Student: A leucine on a strand, touched by two of the binder's loops, marks this site on a 4Fe-4S Mo/W bis-MGD-type domain-containing protein. The binder is a nanobody, and both chains are numbered sequentially, without an antibody scheme.

The target, possibly one domain of the protein, is: MTVYKFTCIICPLSCDIEVKVENGEIKEIKGYTCPRGKEWAIEEIKNPKRVVMSVIKVKNGNMPTVSVKTTKPIPKTKIPELMKLLAEIEVEAPIKVGQIILENPLGLDTKIVATREVERA

The starting nanobody is: EVQLLESGGGLVQPGGSLRLSCAASGRGIKLYDLAWFRQAPGKERELVSEIKYYGGTNYADSVKGRFTISRDNSKNTLYLQMNSLKPEDTAVYYCNARYVIGSPGPNYWGQGTLVTVSS

Modelled complex:
Amino acid sequence: MTVYKFTCIICPLSCDIEVKVENGEIKEIKGYTCPRGKEWAIEEIKNPKRVVMSVIKVKNGNMPTVSVKTTKPIPKTKIPELMKLLAEIEVEAPIKVGQIILENPLGLDTKIVATREVERA
Amino acid sequence: EVQLLESGGGLVQPGGSLRLSCAASGRGIKLYDLAWFRQAPGKERELVSEIKYYGGTNYADSVKGRFTISRDNSKNTLYLQMNSLKPEDTAVYYCNARYVIGSPGPNYWGQGTLVTVSS
């Protein structure tokens, strides 16, 4: 039994919603006052998302790698595939902070951007 | 660094079919968005279809349901299956590859293959 607690942001009431999950199934939802709050809490349980940080290989750079991140959170279940994709990528120096390295990785609604500068060697 | 060579064009009757191929060399196409463009005499080049490196596809309204874009990364080749061809499909068809790493990434074009649809 895992209990998740959320403060709903759907309406001004700011309900404190509690969701009980057992064996991957939602067993109880309480604390909501409207259907939208209930649906919102269900989505947070079913589709957890995270901003991902990693490194990518750099060709002809003064450093062999550059740090990167996603611009938006992605589904947690997609992180292993994303890491595998990023491990295959090589980007040519120079690289500027904020430079877009890859749009729509795995078709996801996000971008991979550099968080550090790398100069040409 | 990517060279593109189209093939499969020719003369075909209305209602016929053709399959275009675009062979890439120099580098593998895994991290490229690929597309077919066409240019009819006296007209501007227009997008026909594209296939993203992750597999998503898009088609111009004028070809939806008749044309199918596909790719085979292991053979380094892009395809366009063209069915139910019409005279207005007559054009030079160009293969395009855009590297997805970087913004904007390098963009490459083939020399084109002529498709003529006439009775």
């Amino acid at each position: 039994m895992t209990v998740y607690k959320f403060t709903c942001i759907i309406c001004p009431l700011s309900c404190d919603i509690e969701v009980k999950v057992e064996n991957g199934e939602i067993k109880e939802i309480k604390g909501y006052t409207c259907p939208r709050g209930k649906e919102w809490a269900i989505e947070e349980i079913k589709n957890p998302k995270r901003v991902v940080m990693s490194v990518i290989k750099v060709k002809n750079g003064n450093m062999p790698t550059v740090s990167v991140k996603t611009t938006k959170p992605i589904p947690k279940t997609k992180i292993p595939e994303l890491m595998k994709l990023l491990a295959e990528i090589e980007v040519e120096a120079p690289i500027k902070v904020g430079q877009i390295i890859l749009e729509n990785p795995l078709g996801l609604d996000t971008k991979i951007v550099a968080t550090r500068e790398v100069e040409r060697a | 660094e990517v060279q593109l060579l189209e093939s499969g064009g020719g003369l075909v009757q209305p209602g016929g079919s053709l399959r275009l191929s675009c062979a890439a060399s120099g580098r593998g196409i895994k991290l490229y968005d690929l597309a077919w463009f066409r240019q009819a005499p006296g007209k501007e080049r227009e997008l026909v279809s594209e296939i993203k490196y992750y597999g998503g596809t898009n088609y111009a309204d004028s070809v939806k349901g008749r044309f199918t874009i596909s790719r085979d990364n292991s053979k380094n080749t892009l395809y366009l299956q063209m069915n139910s061809l019409k005279p207005e499909d007559t054009a030079v068809y160009y293969c395009n590859a855009r590297y997805v790493i970087g913004s904007p990434g390098p963009n490459y074009w083939g020399q084109g293959t002529l498709v003529t649809v006439s009775s």

Tutor: That leucine is the target's L102, in a hydrophobic patch with I89 and V91. Nothing here comes from an assay: the structures and all effects on binding are a model's predictions. Each mutant is compared with the current lead, initially the starting design.

Student: The binder's I101, in CDR3, rests against the target's I89, V91 and L102. What is the expected binding outcome of I101V?

Tutor: Probably unchanged binding, so the swap is not kept. Valine, a carbon shorter, reaches only I89, which suggests that some of this packing is dispensable.

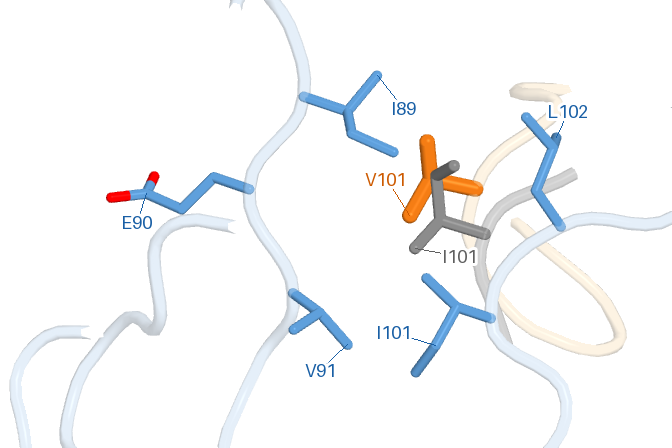
Binder swap I101V, with the old side chain gray, the new one orange, and target residues I89, E90, V91, I101 and L102 blue. Each close-up shows one of several predicted models, with close polar atoms joined by dashes; a bond that most other predictions lack is treated as absent in the text.

Student: In CDR2, the binder's Y54 lies against the target's loop at L106 and G107. What is the predicted consequence of Y54N?

Tutor: Decline. The mutant cannot be placed reliably on the target. Asparagine may be too small and polar to replace a ring covering that loop.

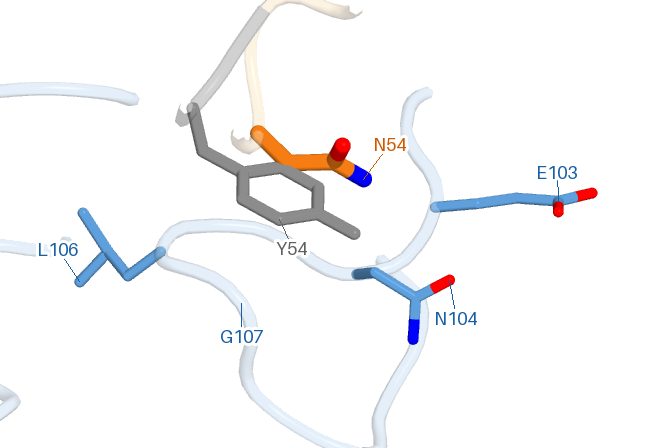
Y54N with the target's E103, N104, L106 and G107.

Student: With tryptophan facing that loop instead, is Y54W a weaker or stronger partner?

Tutor: Apparently neither, in the model. Tryptophan still covers L106 and G107, though the binder's Y53 loses its hydrogen bond to the L106 backbone. Another aromatic face seems an adequate substitute, but the current lead keeps tyrosine.

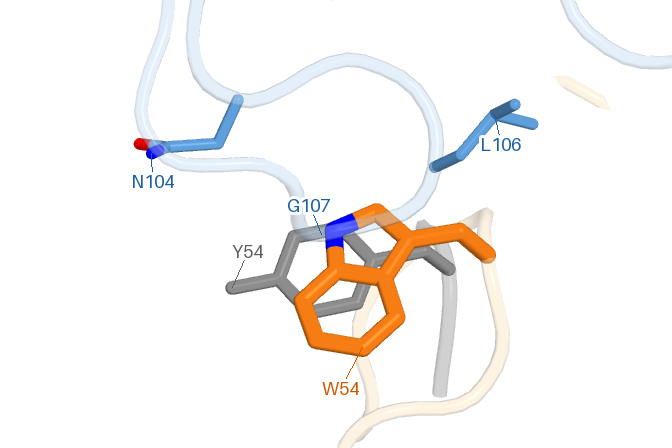
Y54W with the target's N104, L106 and G107.

Student: Y54A cuts the same ring back to a methyl. Tighter, looser or the same binding?

Tutor: Looser, by prediction, and with no dependable pose. Alanine presumably offers the loop too little surface.

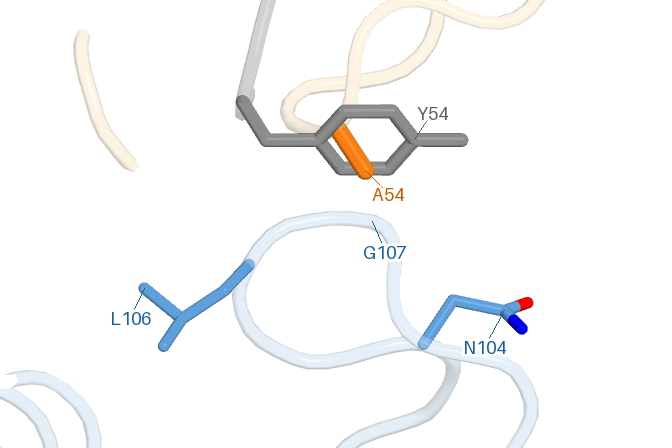
Y54A beside target residues N104, L106 and G107.

Student: Does Y54Q, at that same loop contact, reduce affinity?

Tutor: Yes, computed affinity seems to decrease, and the placement is uncertain. Glutamine's extra length over asparagine is no remedy, so the position probably needs a broad, flat ring.

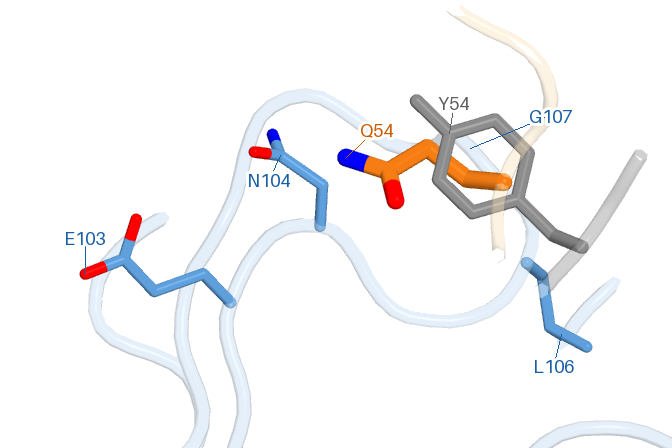
Y54Q beside target residues E103, N104, L106 and G107.

Student: The binder's Y53 leans on the target's L102 and hydrogen-bonds to the backbone of N104 and L106. What's the verdict on Y53T?

Tutor: Unfavorable, with much weaker binding predicted. No trustworthy pose emerges. Threonine has a hydroxyl too, but likely holds it far short of where tyrosine does.

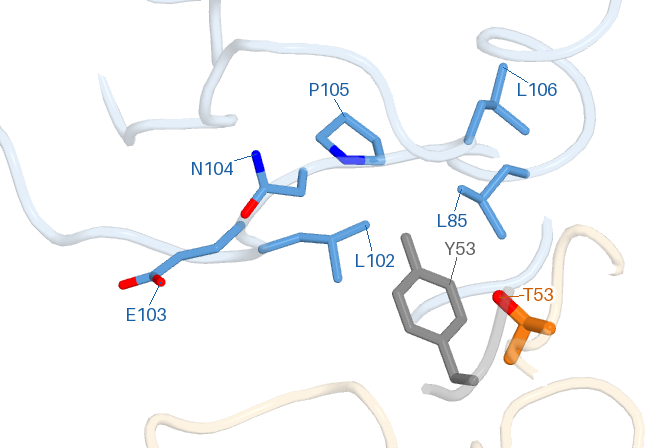
Y53T with the target's L85 and L102 through L106.

Student: In CDR1, the binder's K30 forms a salt bridge with E88 on a target helix. What outcome is expected for K30L?

Tutor: Probably diminished binding. The new contacts are uncertain, but leucine has no charge to pair with the glutamate, which could explain the loss.

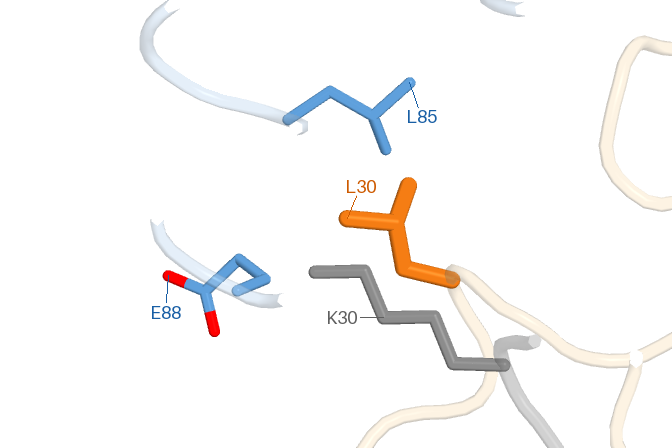
K30L with the target's L85 and E88.

Student: The binder's G102, in CDR3, makes a backbone-to-backbone hydrogen bond with the target's I101. What is the modelled effect of G102Y on binding?

Tutor: None. Tyrosine bonds to the backbone of the target's E92 while the original bond disappears, so gain and loss may cancel. Glycine stays.

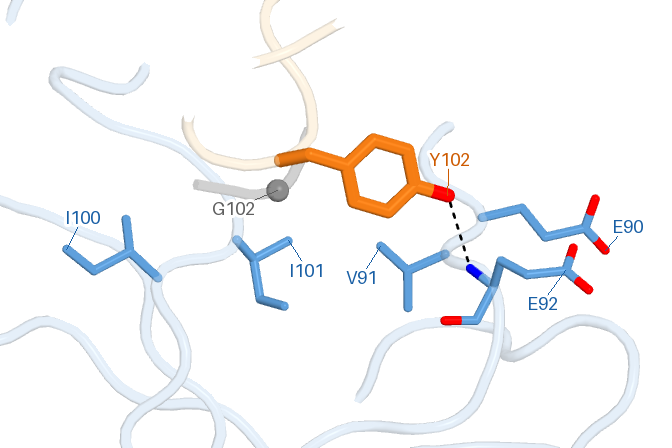
G102Y with the target's E90, V91, E92, I100 and I101.

Student: G102L replaces that same backbone-bonded glycine. Is this mutant a weaker or stronger partner?

Tutor: Neither, it appears from the prediction, and it is not adopted. Leucine preserves the backbone bond and adds packing against the target's V91, Q99 and I101. The contacts don't explain why that brings no gain.

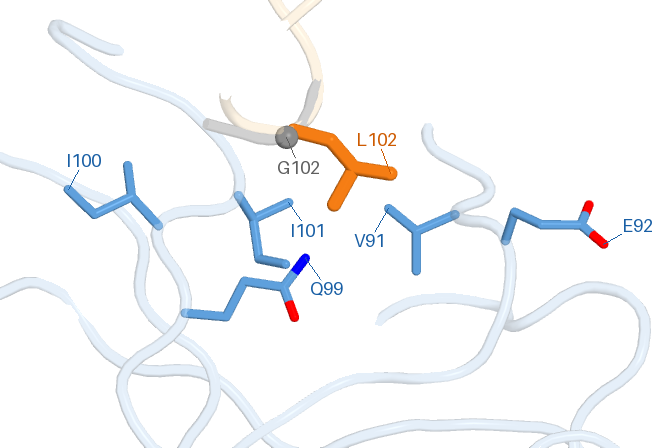
G102L with the target's V91, E92, Q99, I100 and I101.

Student: K30S puts serine in place of the lysine paired with the target's E88. Tighter, looser or the same?

Tutor: Looser, the model says, without settling on a pose. A short, neutral hydroxyl group seems a poor stand-in for a long, charged side chain.

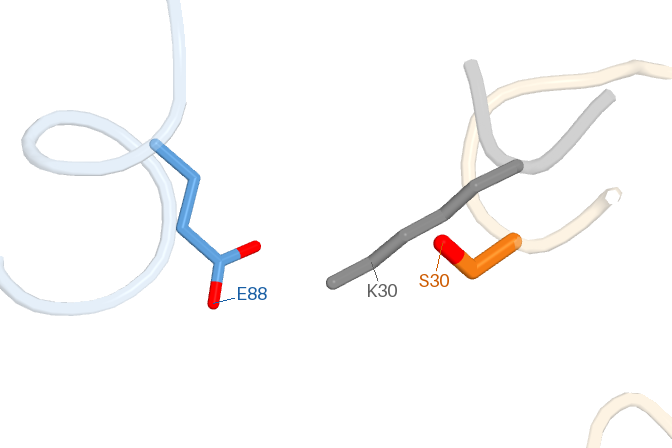
K30S with the target's E88.

Student: Y53A removes the binder's ring on the target's L102, along with the hydroxyl. Does it reduce affinity?

Tutor: Yes, predicted affinity falls sharply, and no convincing bound arrangement is found. Alanine likely gives up both the packing and the hydrogen bonding.

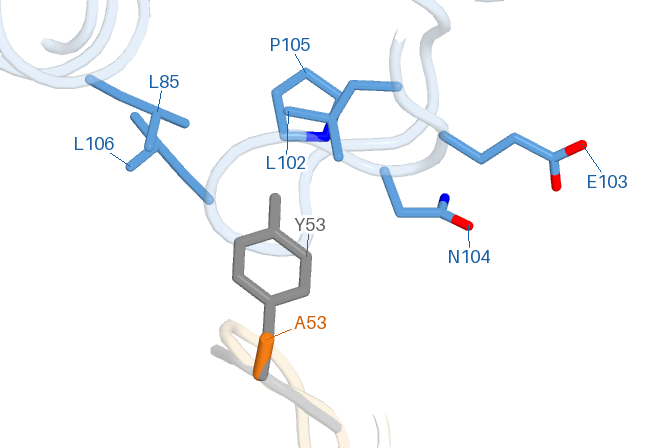
Y53A laid onto the earlier design's pose, with the target's L85 and L102 through L106.

Student: And the verdict on Y53W, which offers L102 and the adjoining target loop a larger ring?

Tutor: Unfavorable, with far weaker binding expected and an unresolved pose. Since threonine and alanine also fare badly, the likely requirement is tyrosine's particular shape, a ring with a hydroxyl at its tip.

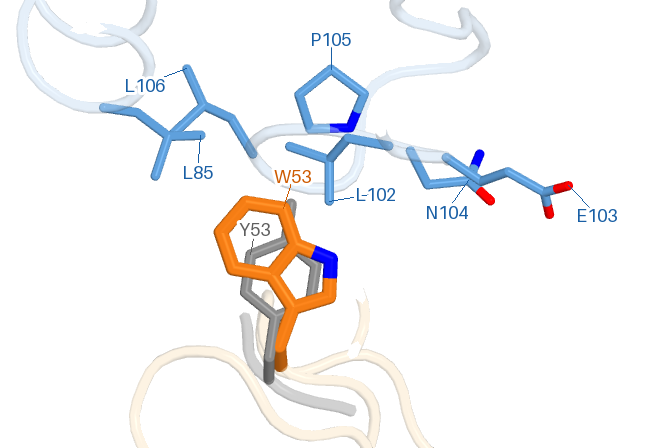
Y53W with the target's L85 and L102 through L106.

Student: The binder's S103, in CDR3, only grazes the target's I100 and E103. What should we expect from S103Y?

Tutor: Probably unchanged binding, as modelled, so serine remains. Tyrosine settles against E103. Elsewhere, the binder's Y54 gains contact with the target's N104, while Y53 loses its bond to the L106 backbone. These shifts may offset each other.

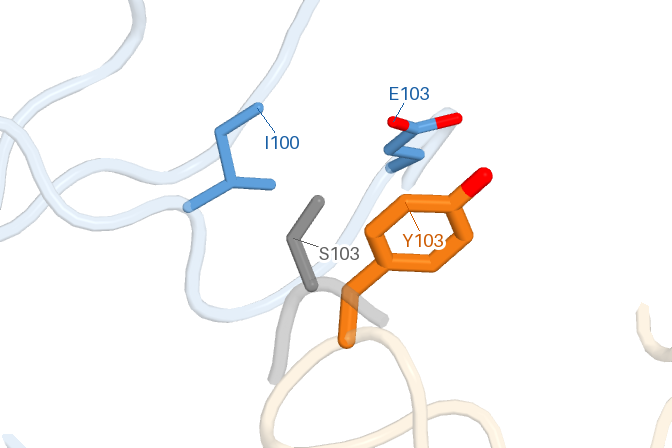
S103Y with the target's I100 and E103.

Student: K30G deletes the side chain that bridges to the target's E88. A verdict on the predicted consequence?

Tutor: Decline. Its position on the target is unclear. Leucine, serine and glycine differ widely yet all lose ground, pointing to the missing positive charge as the shared cause.

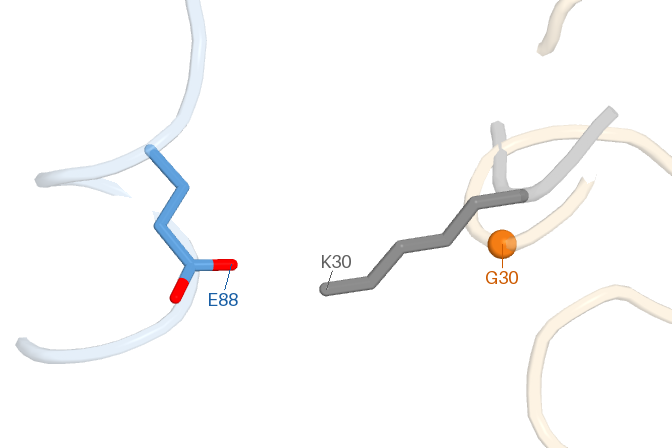
K30G with the target's E88.

Student: G102Q puts glutamine where the binder's glycine bonds to the backbone of the target's I101. A weaker or stronger partner?

Tutor: Stronger, it appears from the model, and this mutant becomes the current lead. Glutamine retains that bond, lies against the target's V91 and hydrogen-bonds to the E92 backbone. Leucine offers packing without the E92 bond, and tyrosine makes that bond but loses the original one. A flexible stem with an amide tip may succeed by doing all these jobs together.

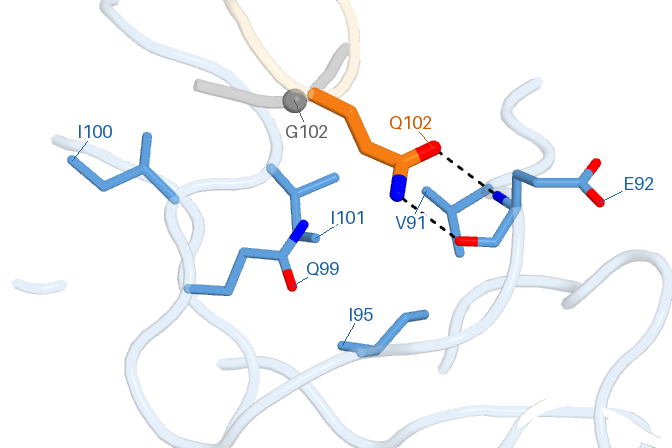
G102Q with the target's V91, E92, I95, Q99, I100 and I101.

Student: The binder's L31, in CDR1, just brushes the target's L85 and I89. With Q102 in place, is L31F tighter, looser or the same?

Tutor: Tighter, by prediction, so the current lead now carries both swaps. Phenylalanine presses against the target's L85, E88 and I89, though the binder's Y54 loses contact with L106. The larger ring plausibly fills space that leucine leaves open where helix gives way to strand.

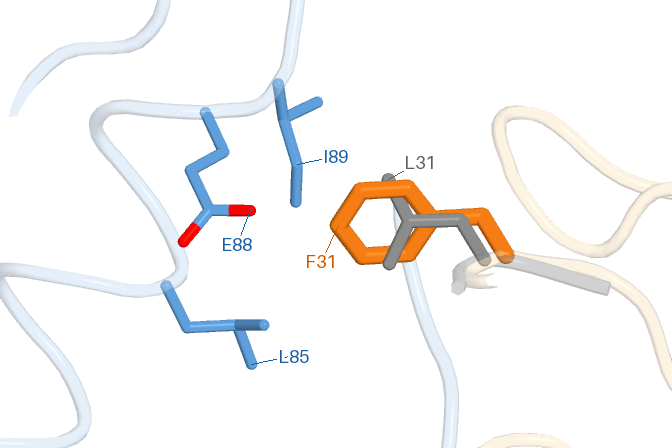
L31F with the target's L85, E88 and I89.

Student: In this lead, the binder's I101 touches the target's I89 and L102. Does I101L reduce affinity?

Tutor: Yes, computed affinity drops steeply, and isoleucine stays. Leucine touches the same residues, but its neighbors suffer: the binder's V100 loses the target's L102, and Q102 loses both its V91 packing and its E92 bond. Isoleucine and valine branch at the beta carbon, whereas leucine branches farther out and may shift CDR3. That would fit the tolerated I101V, although that swap is made in the starting design.

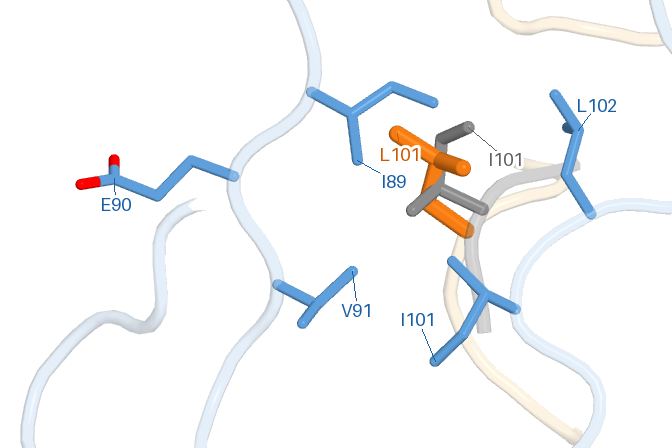
Binder swap I101L with the target's I89, E90, V91, I101 and L102.

Student: Which design comes out best overall?

Tutor: The one carrying L31F and G102Q. It is predicted to bind far better than the start, with moderate confidence in the modelled interface.

Its sequence is: EVQLLESGGGLVQPGGSLRLSCAASGRGIKFYDLAWFRQAPGKERELVSEIKYYGGTNYADSVKGRFTISRDNSKNTLYLQMNSLKPEDTAVYYCNARYVIQSPGPNYWGQGTLVTVSS

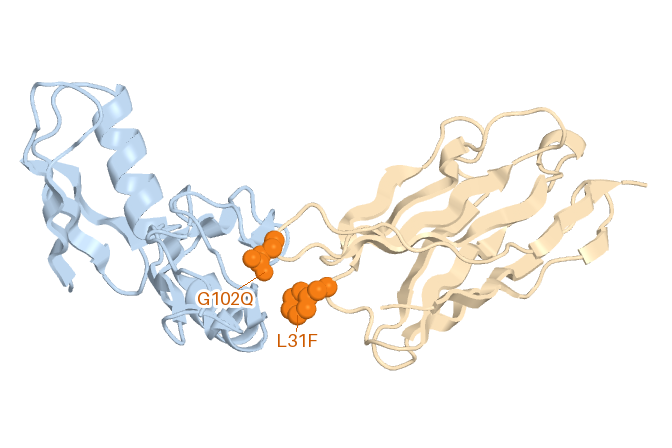
The whole final complex, with the target pale blue, the binder pale orange, and the changed side chains F31 and Q102 as orange spheres.

Student: So what does this target want from a binder?

Tutor: In CDR1, the predictions favor a positive charge at 30, with lysine pairing to the target's E88, and phenylalanine at 31 to cover L85, E88 and I89. In CDR2, they favor tyrosine specifically at 53, which in the final design rests on the target's L102 and bonds to the backbone of E103 and N104. Position 54 suits an aromatic ring, tyrosine or tryptophan, against the target's loop around G107.

In CDR3, they favor a beta-branched hydrophobic residue at 101 against the target's I89, with the binder's V100 alongside on L102. Glutamine at 102 adds packing on the target's V91 and a bond to E92 while keeping the backbone pairing. They argue against removing the charge at 30, replacing the tyrosine at 53, putting small or non-aromatic polar residues at 54, and treating leucine as interchangeable with isoleucine at 101.